Scientist: The target is a LamG domain-containing protein from Chloroflexota: MDSTPPTATPPPSDTPPPTPTIVWFPPSATPTLRTIATHTAVPEMSPGIGAILFSDDFSDDSAWDTAVSDQGSAAISRSRLTLAAQPGVYLVSMNREATFGDFYAEITARPSLCRGDDSYGVIIRSTGDTFYRFTLTCSSMISAERIKSSVRLLMQEPIPSGDAPPGAPGEVRIGIWAAGNEMRLFLNGRFQFGINDPSSPDGAFGVFARGAGDTPVSVTFSDFIVYDVAYVAPTRTPQP

The starting nanobody, numbered sequentially, is: EVQLVESGGGLVQAGGSLRLSCVASGINLSFSWIAWYRQPPGNERDWVATISINTTEYADSVKGRFTVSRDNAKNTLYLQMNSLEPEDTATYYCWDVFREIWGQGTLVTVSS

In silico complex, binder last:
């Protein structure tokens, strides 16, 4: 007698569960119709989220680096951290209150001036000698780098993302999932890519903006929150 | 053009002190992420310290002995080195993290 209670929502399959099937997607040549041949859960690369470790609504400016000069500013006003930089200037604001090892962090970024190869993003697990930088450009490219002992390693080559705003005005919720050696980028809750590196398992979090062209860049950050996490192994990477 | 120029190296007895300078031109150091590195003779370059806007981090081997400070009016970064040991003998460099620009270095020799 099968007394298993019904599971919510999806209609049960009339067929036996198949062996796991890799769903393949042709690149851009054809709209991908999902082919589902497995009863194994297909995760959306959602982070395993636990308790809040840290949060900042930017109502108080004591937690982040701030400065003002003729080359730009990192300033908190109206519950926002704004990085504004003249052409060729690279601004970084590090959080001074906490470090994180395994975590899921989110922060909202809103470029208001941003063109072409201008960029912004986040720095994680920073120890001063080693850090990881996750970059969005204003041409909708995303990438990741490790800087270790003055050596830059490209961990993810630039790829286009429809979730990265193509300039200004724009808004994106940047998420970073980090557990053990793995770090994953999410934009607006959608998985983008992951990198794997053991060099810096714990450190500070920061934000940055860079003016690459002939015009200023301005990006406003808000609503920073960091959660504890559990590792969730990926089964498949969505295509951008 | 962006340039970083170190100075203040020299010969010092163990237990002594030196102050190194890193003078920048073409950039504003108050917004730059700048690091000090050192290269002992015949060895690889070692990280010493990094300063961002308001945050400074030090390698464990120099904590408590070395201090980084900044003079924004002179666009100059300083490395104060106290309680020097022969193991601190190296050429010291400043480095702009994001522009990936090195200074030419200044030699520090600590005699026993």
């Amino acid at each position: 007698m099968d007394s298993t209670p019904p599971t919510a929502t999806p209609p049960p399959s009339d067929t036996p569960p198949p062996t796991p099937t890799i769903v393949w997607f042709p690149p851009s040549a054809t709209p991908t119709l999902r082919t589902i041949a497995t009863h194994t859960a297909v995760p959306e690369m959602s982070p395993g989220i636990g308790a809040i470790l840290f949060s900042d609504d930017f109502s108080d400016d004591s937690a982040w680096d701030t400065a003002v000069s003729d080359q730009g500013s990192a300033a908190i006003s109206r519950s926002r951290l704004t990085l504004a930089a003249q052409p060729g200037v690279y601004l970084v604001s590090m959080n001074r209150e906490a470090t994180f090892g395994d975590f899921y962090a989110e922060i909202t970024a809103r470029p208001s001036l941003c063109r072409g190869d201008d960029s912004y993003g986040v720095i994680i697990r920073s120890t001063g000698d080693t850090f990881y930088r996750f970059t969005l450009t204003c041409s909708s490219m995303i990438s990741a780098e490790r800087i270790k002992s003055s050596v830059r390693l490209l961990m993810q080559e630039p790829i286009p993302s429809g979730d990265a705003p193509p300039g200004a005005p724009g808004e994106v919720r940047i998420g970073i999932w980090a557990a053990g050696n793995e770090m994953r980028l999410f934009l607006n809750g959608r998985f983008q890519f992951g990198i794997n590196d053991p060099s810096s398992p714990d450190g500070a979090f920061g934000v940055f903006a860079r003016g690459a062209g002939d015009t200023p860049v301005s990006v406003t950050f808000s609503d920073f929150i960091v959660y504890d996490v559990a590792y969730v192994a990926p089964t498949r990477t969505p295509q951008p | 053009e962006v340039q970083l120029v170190e100075s203040g190296g020299g010969l010092v007895q163990a237990g002594g002190s030196l102050r190194l300078s890193c003078v920048a031109s073409g950039i504003n150091l108050s917004f730059s992420w700048i690091a000090w590195y050192r290269q002992p003779p015949g060895n690889e370059r070692d990280w010493v310290a990094t300063i961002s806007i308001n945050t400074t981090e030090y390698a464990d081997s120099v904590k408590g002995r070395f201090t980084v400070s900044r003079d924004n009016a002179k666009n100059t970064l300083y490395l104060q080195m106290n309680s020097l040991e022969p193991e601190d003998t190296a050429t010291y460099y400043c480095w702009d993290v994001f522009r990936e620009i090195w200074g030419q270095g200044t030699l520090v020799t600590v005699s026993s």

Colleague: Every structure and every verdict on binding here comes from prediction, not measurement.

Scientist: What does N54F do, in the binder's CDR2?

Colleague: It ranks far lower than the starting design. N54 lies against target D65 and hydrogen-bonds to R96 and the T66 backbone. Phenylalanine's ring cannot make those bonds and may be too bulky for this polar loop. The variant has no reliable docking, so N54 stays.

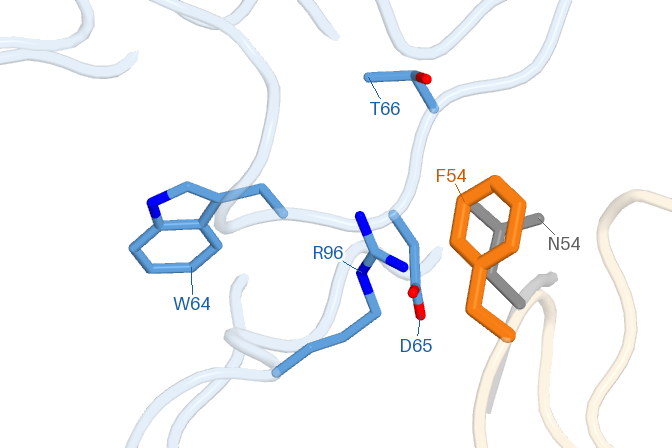
N54F beside target D65, T66 and R96, with the old side chain gray, the new one orange and target residues blue. Dashes in these pictures mark polar contacts in a single prediction; the text goes by what most predictions agree on, which may be fewer bonds.

Scientist: And N54Y, with F98V in CDR3?

Colleague: The pair scores far below the start, with its placement uncertain, and is dropped. Tyrosine again brings a ring to 54, while valine would cover less of F98's patch of target Y90, V92, F131 and R133. Either could be responsible.

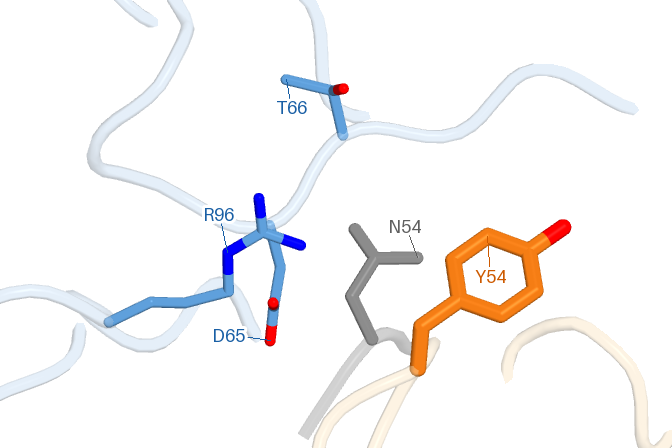
N54Y overlaid on the earlier pose, near target D65, T66 and R96.

Scientist: What about N28R in CDR1, plus N54G?

Colleague: This variant ranks higher and becomes the working design. N28 touched only target Q71; arginine also reaches S69 and forms a salt bridge with D70, while its backbone bonds to Q71. G54 gives up asparagine's hydrogen bonds and only grazes D65 and R96. The new charge pair may help, but neither mutation is isolated.

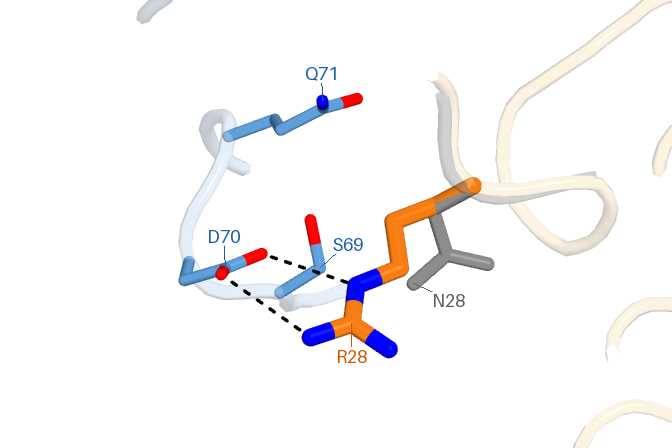
N28R with target S69, D70 and Q71, the old binder overlaid on the new pose.

Scientist: Next, I53K in CDR2 and W95Y in CDR3?

Colleague: The predicted effect is strongly negative, and both are discarded. I53 rests against target D65, and W95 against S150. Lysine might seem suited to an aspartate, but no trustworthy complex emerges. Losing either isoleucine's compact shape or tryptophan's broad ring could matter.

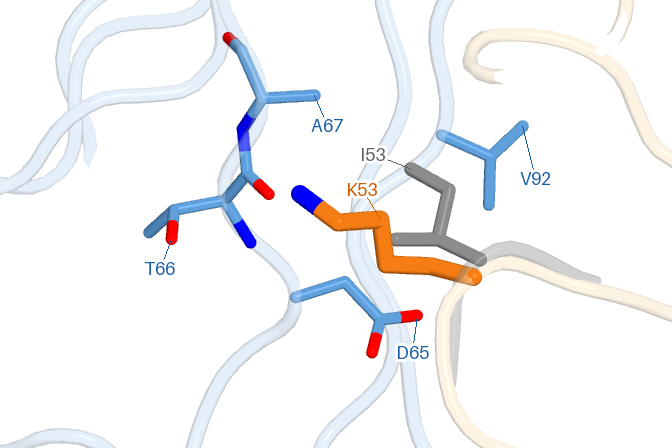
I53K overlaid on the earlier pose, near target D65, T66, A67 and V92.

Scientist: How do V97A and F98L fare in CDR3?

Colleague: They rank far lower, so neither is kept. V97 meets target F131, and F98 now spans Y90, V92, I123 and F131. The docking becomes doubtful, plausibly because smaller side chains leave this hydrophobic patch underfilled.

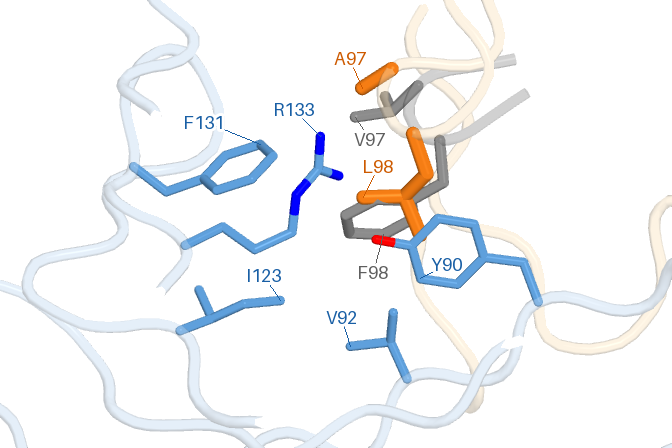
V97A and F98L with target Y90, V92, I123, F131 and R133.

Scientist: Suppose we combine S30A in CDR1 with T50R in CDR2?

Colleague: That scores above the working design and replaces it. Position 30 has no lasting target contact either way. Arginine keeps threonine's hydrogen bond to the target G128 backbone and adds one to S126, and binder E57 now bonds to the G128 backbone too. A long hydrogen-bond donor seems to suit this region, though S30A could contribute indirectly.

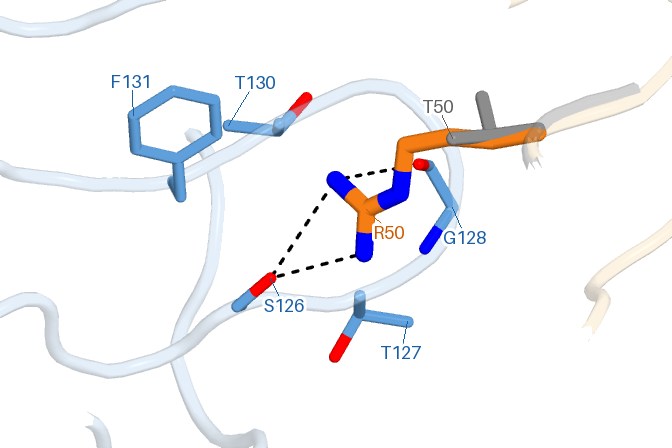
T50R beside target S126, T127, G128, T130 and F131.

Scientist: What happens with I53N alone?

Colleague: It ranks far lower, without a dependable binding position, and I53 remains. Isoleucine now lies against target D65 and A67. Asparagine is similar in size but polar, which suggests that nonpolar contact matters here.

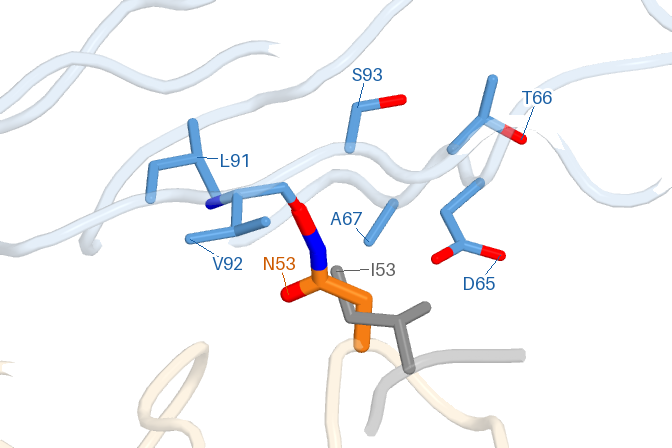
I53N near target D65, T66, A67, L91 and V92.

Scientist: And F31S in CDR1, with R50N?

Colleague: The variant falls far below the working design and is set aside. F31 covers target A67, V68, S69, Q71, G72 and L91. Serine would offer little of that surface, and asparagine probably lacks R50's reach to S126. With the docking unresolved, these remain guesses.

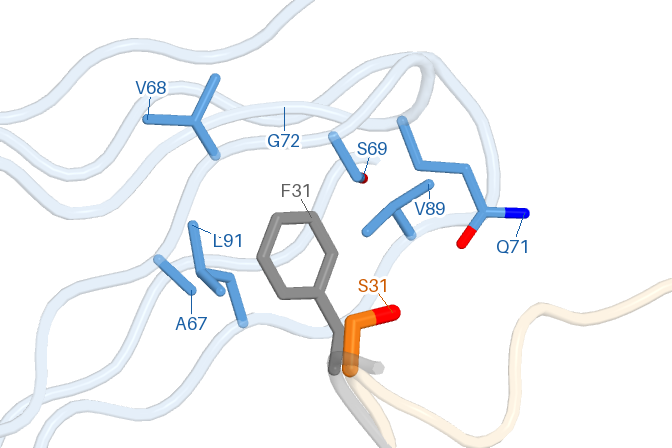
F31S overlaid on the earlier pose, near target A67, S69, Q71 and L91.

Scientist: What about two conservative mutations, E57D in CDR2 and V97I?

Colleague: Their predicted effect is strongly negative, so neither carries forward. The shorter D57 keeps the bond to the target G128 backbone but no longer nestles against T127 and G128. I97 still touches F131. Elsewhere, binder R28 loses its salt bridge with D70, so small substitutions may shift the wider fit.

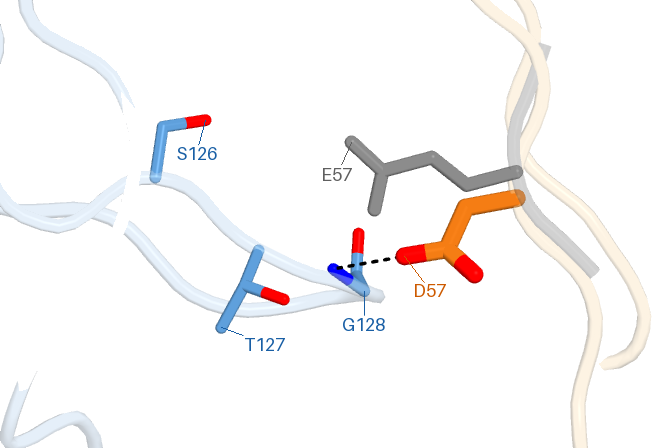
E57D beside target S126, T127 and G128.

Scientist: How does F31I do?

Colleague: It ranks far higher and is the new working design. Of phenylalanine's partners, isoleucine retains only target Q71 and L91, but binder G26 regains a backbone bond to Q71, and R28 settles against S69. A more compact hydrophobic side chain may let CDR1 sit better despite touching less itself.

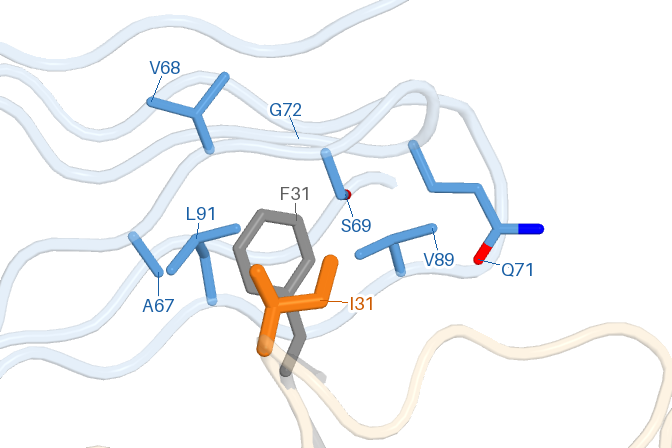
F31I among target A67, V68, S69, Q71, G72 and L91.

Scientist: And going back with I31F, alongside R99N in CDR3?

Colleague: This scores below the working design, which stands. The ring recovers its broad footprint, while N99 loses arginine's hydrogen bond to the target G88 backbone and only brushes that residue. The reversal could account for the drop, leaving R99's worth unclear.

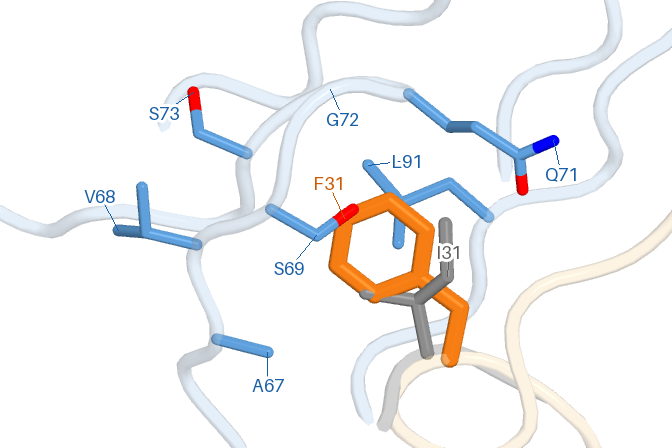
I31F among target A67, V68, S69, Q71, G72 and L91.

Scientist: What comes of R28Y with S52K in CDR2?

Colleague: The pair ranks far lower and is not adopted. Tyrosine cannot replace R28's salt bridge with target D70, and lysine adds length where S52 just skims D65. Lost charge or crowding could be the cause, but the modelled complex is too uncertain to say.

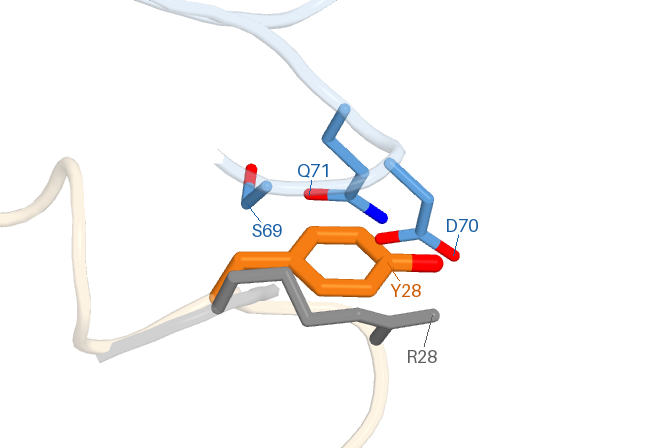
R28Y overlaid on the earlier pose, near target S69, D70 and Q71.

Scientist: Then I27Y in CDR1, with G54L?

Colleague: The predicted effect is large and negative, so both are left behind. Either residue at 27 hardly reaches target Q71. Leucine leans on D65 but loses glycine's backbone bond to it. Binder Y37, W47 and S52 gain hydrogen bonds, yet G26 loses its bond to Q71 and R28 leaves S69. Bulk at 54 again looks unwelcome, though I27Y may also disturb CDR1.

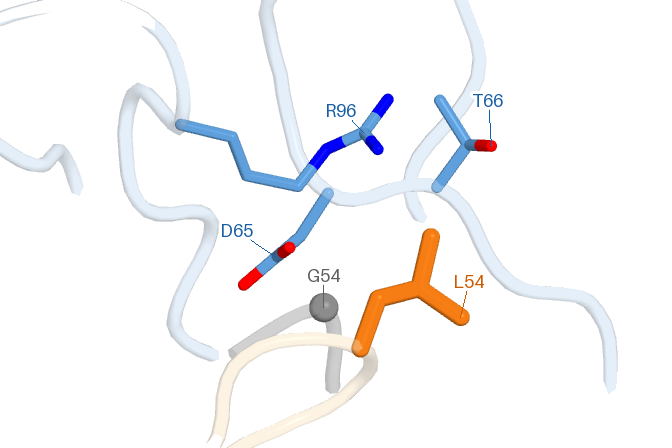
G54L with target D65, T66 and R96, the old binder overlaid on the new pose.

Scientist: What does G26R do in CDR1?

Colleague: It ranks about level, and the working design keeps glycine. Both residues bond to target Q71 through their backbone, so the added side chain apparently contributes little.

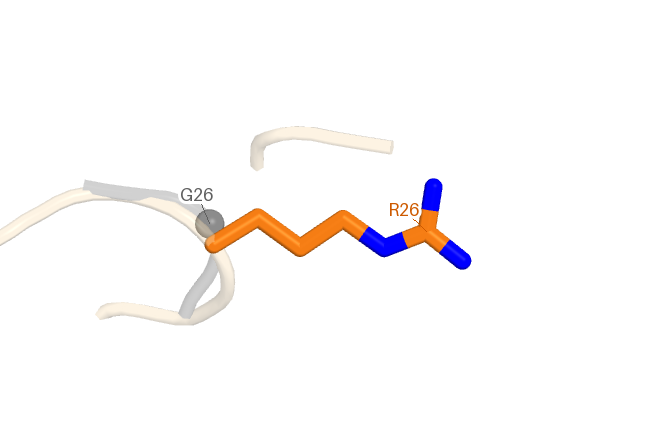
G26R, with no target residue close enough to be drawn.

Scientist: And I31V?

Colleague: Valine scores far below isoleucine, which stays. It is just one carbon smaller, yet no convincing docking results. Perhaps it cannot fill the space against target Q71 and L91, making the preferred size quite narrow.

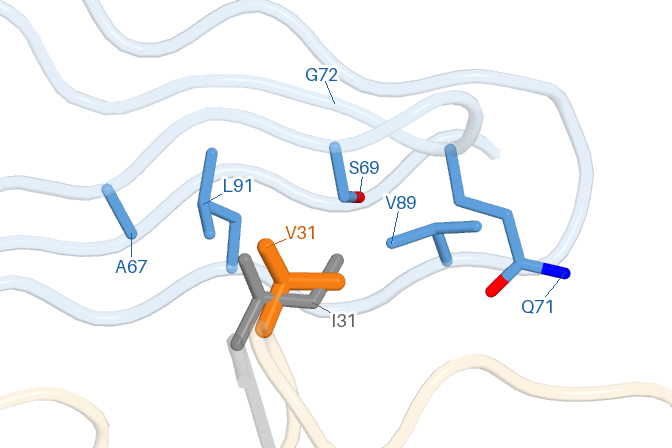
I31V near target A67, S69, Q71, G72 and L91.

Scientist: What about I53S?

Colleague: It ranks lower and is not kept. Serine still touches target D65 but loses A67, again suggesting a need for nonpolar contact. The contacts don't explain why this setback is milder than asparagine's.

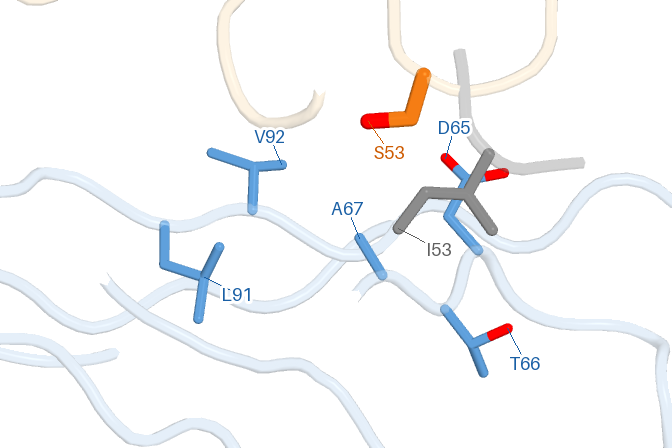
I53S near target D65, T66, A67, L91 and V92.

Scientist: Which design comes out best overall?

Colleague: The one carrying N28R, S30A, F31I, T50R and N54G. It ranks far higher than the start, with a confidently predicted interface: EVQLVESGGGLVQAGGSLRLSCVASGIRLAISWIAWYRQPPGNERDWVARISIGTTEYADSVKGRFTVSRDNAKNTLYLQMNSLEPEDTATYYCWDVFREIWGQGTLVTVSS

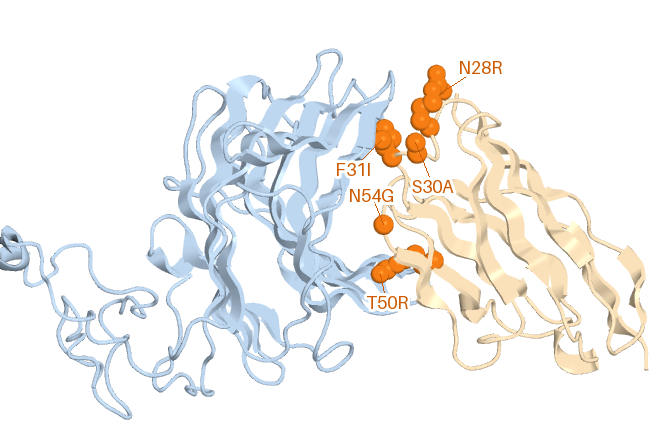
The final complex, with the target pale blue, the binder pale orange and side chains that differ from the start as orange spheres.

Scientist: So what does this target want from a binder?

Colleague: The predictions favor hydrophobic side chains of the right size, clearest for I31 against target Q71 and L91, and I53 against D65 and A67. Binder W33, V97 and F98 cover the hydrophobic patch around target V92 and F131, although none is varied alone.

Among polar contacts, the favored design has R28 pairing with target D70, R50 and E57 bonding to the S126–G128 stretch, and glycine at 54, all supported only by paired mutations. Binder R99 bonds to target G88, E100 pairs with R152, and Y37, W95 and W102 gather around S150.

The predictions argue against phenylalanine or valine at 31, polar residues at 53, bulky ones at 54 and, less certainly, shrinking 97 and 98. A snug fit appears to count for more than the number of residues a side chain touches.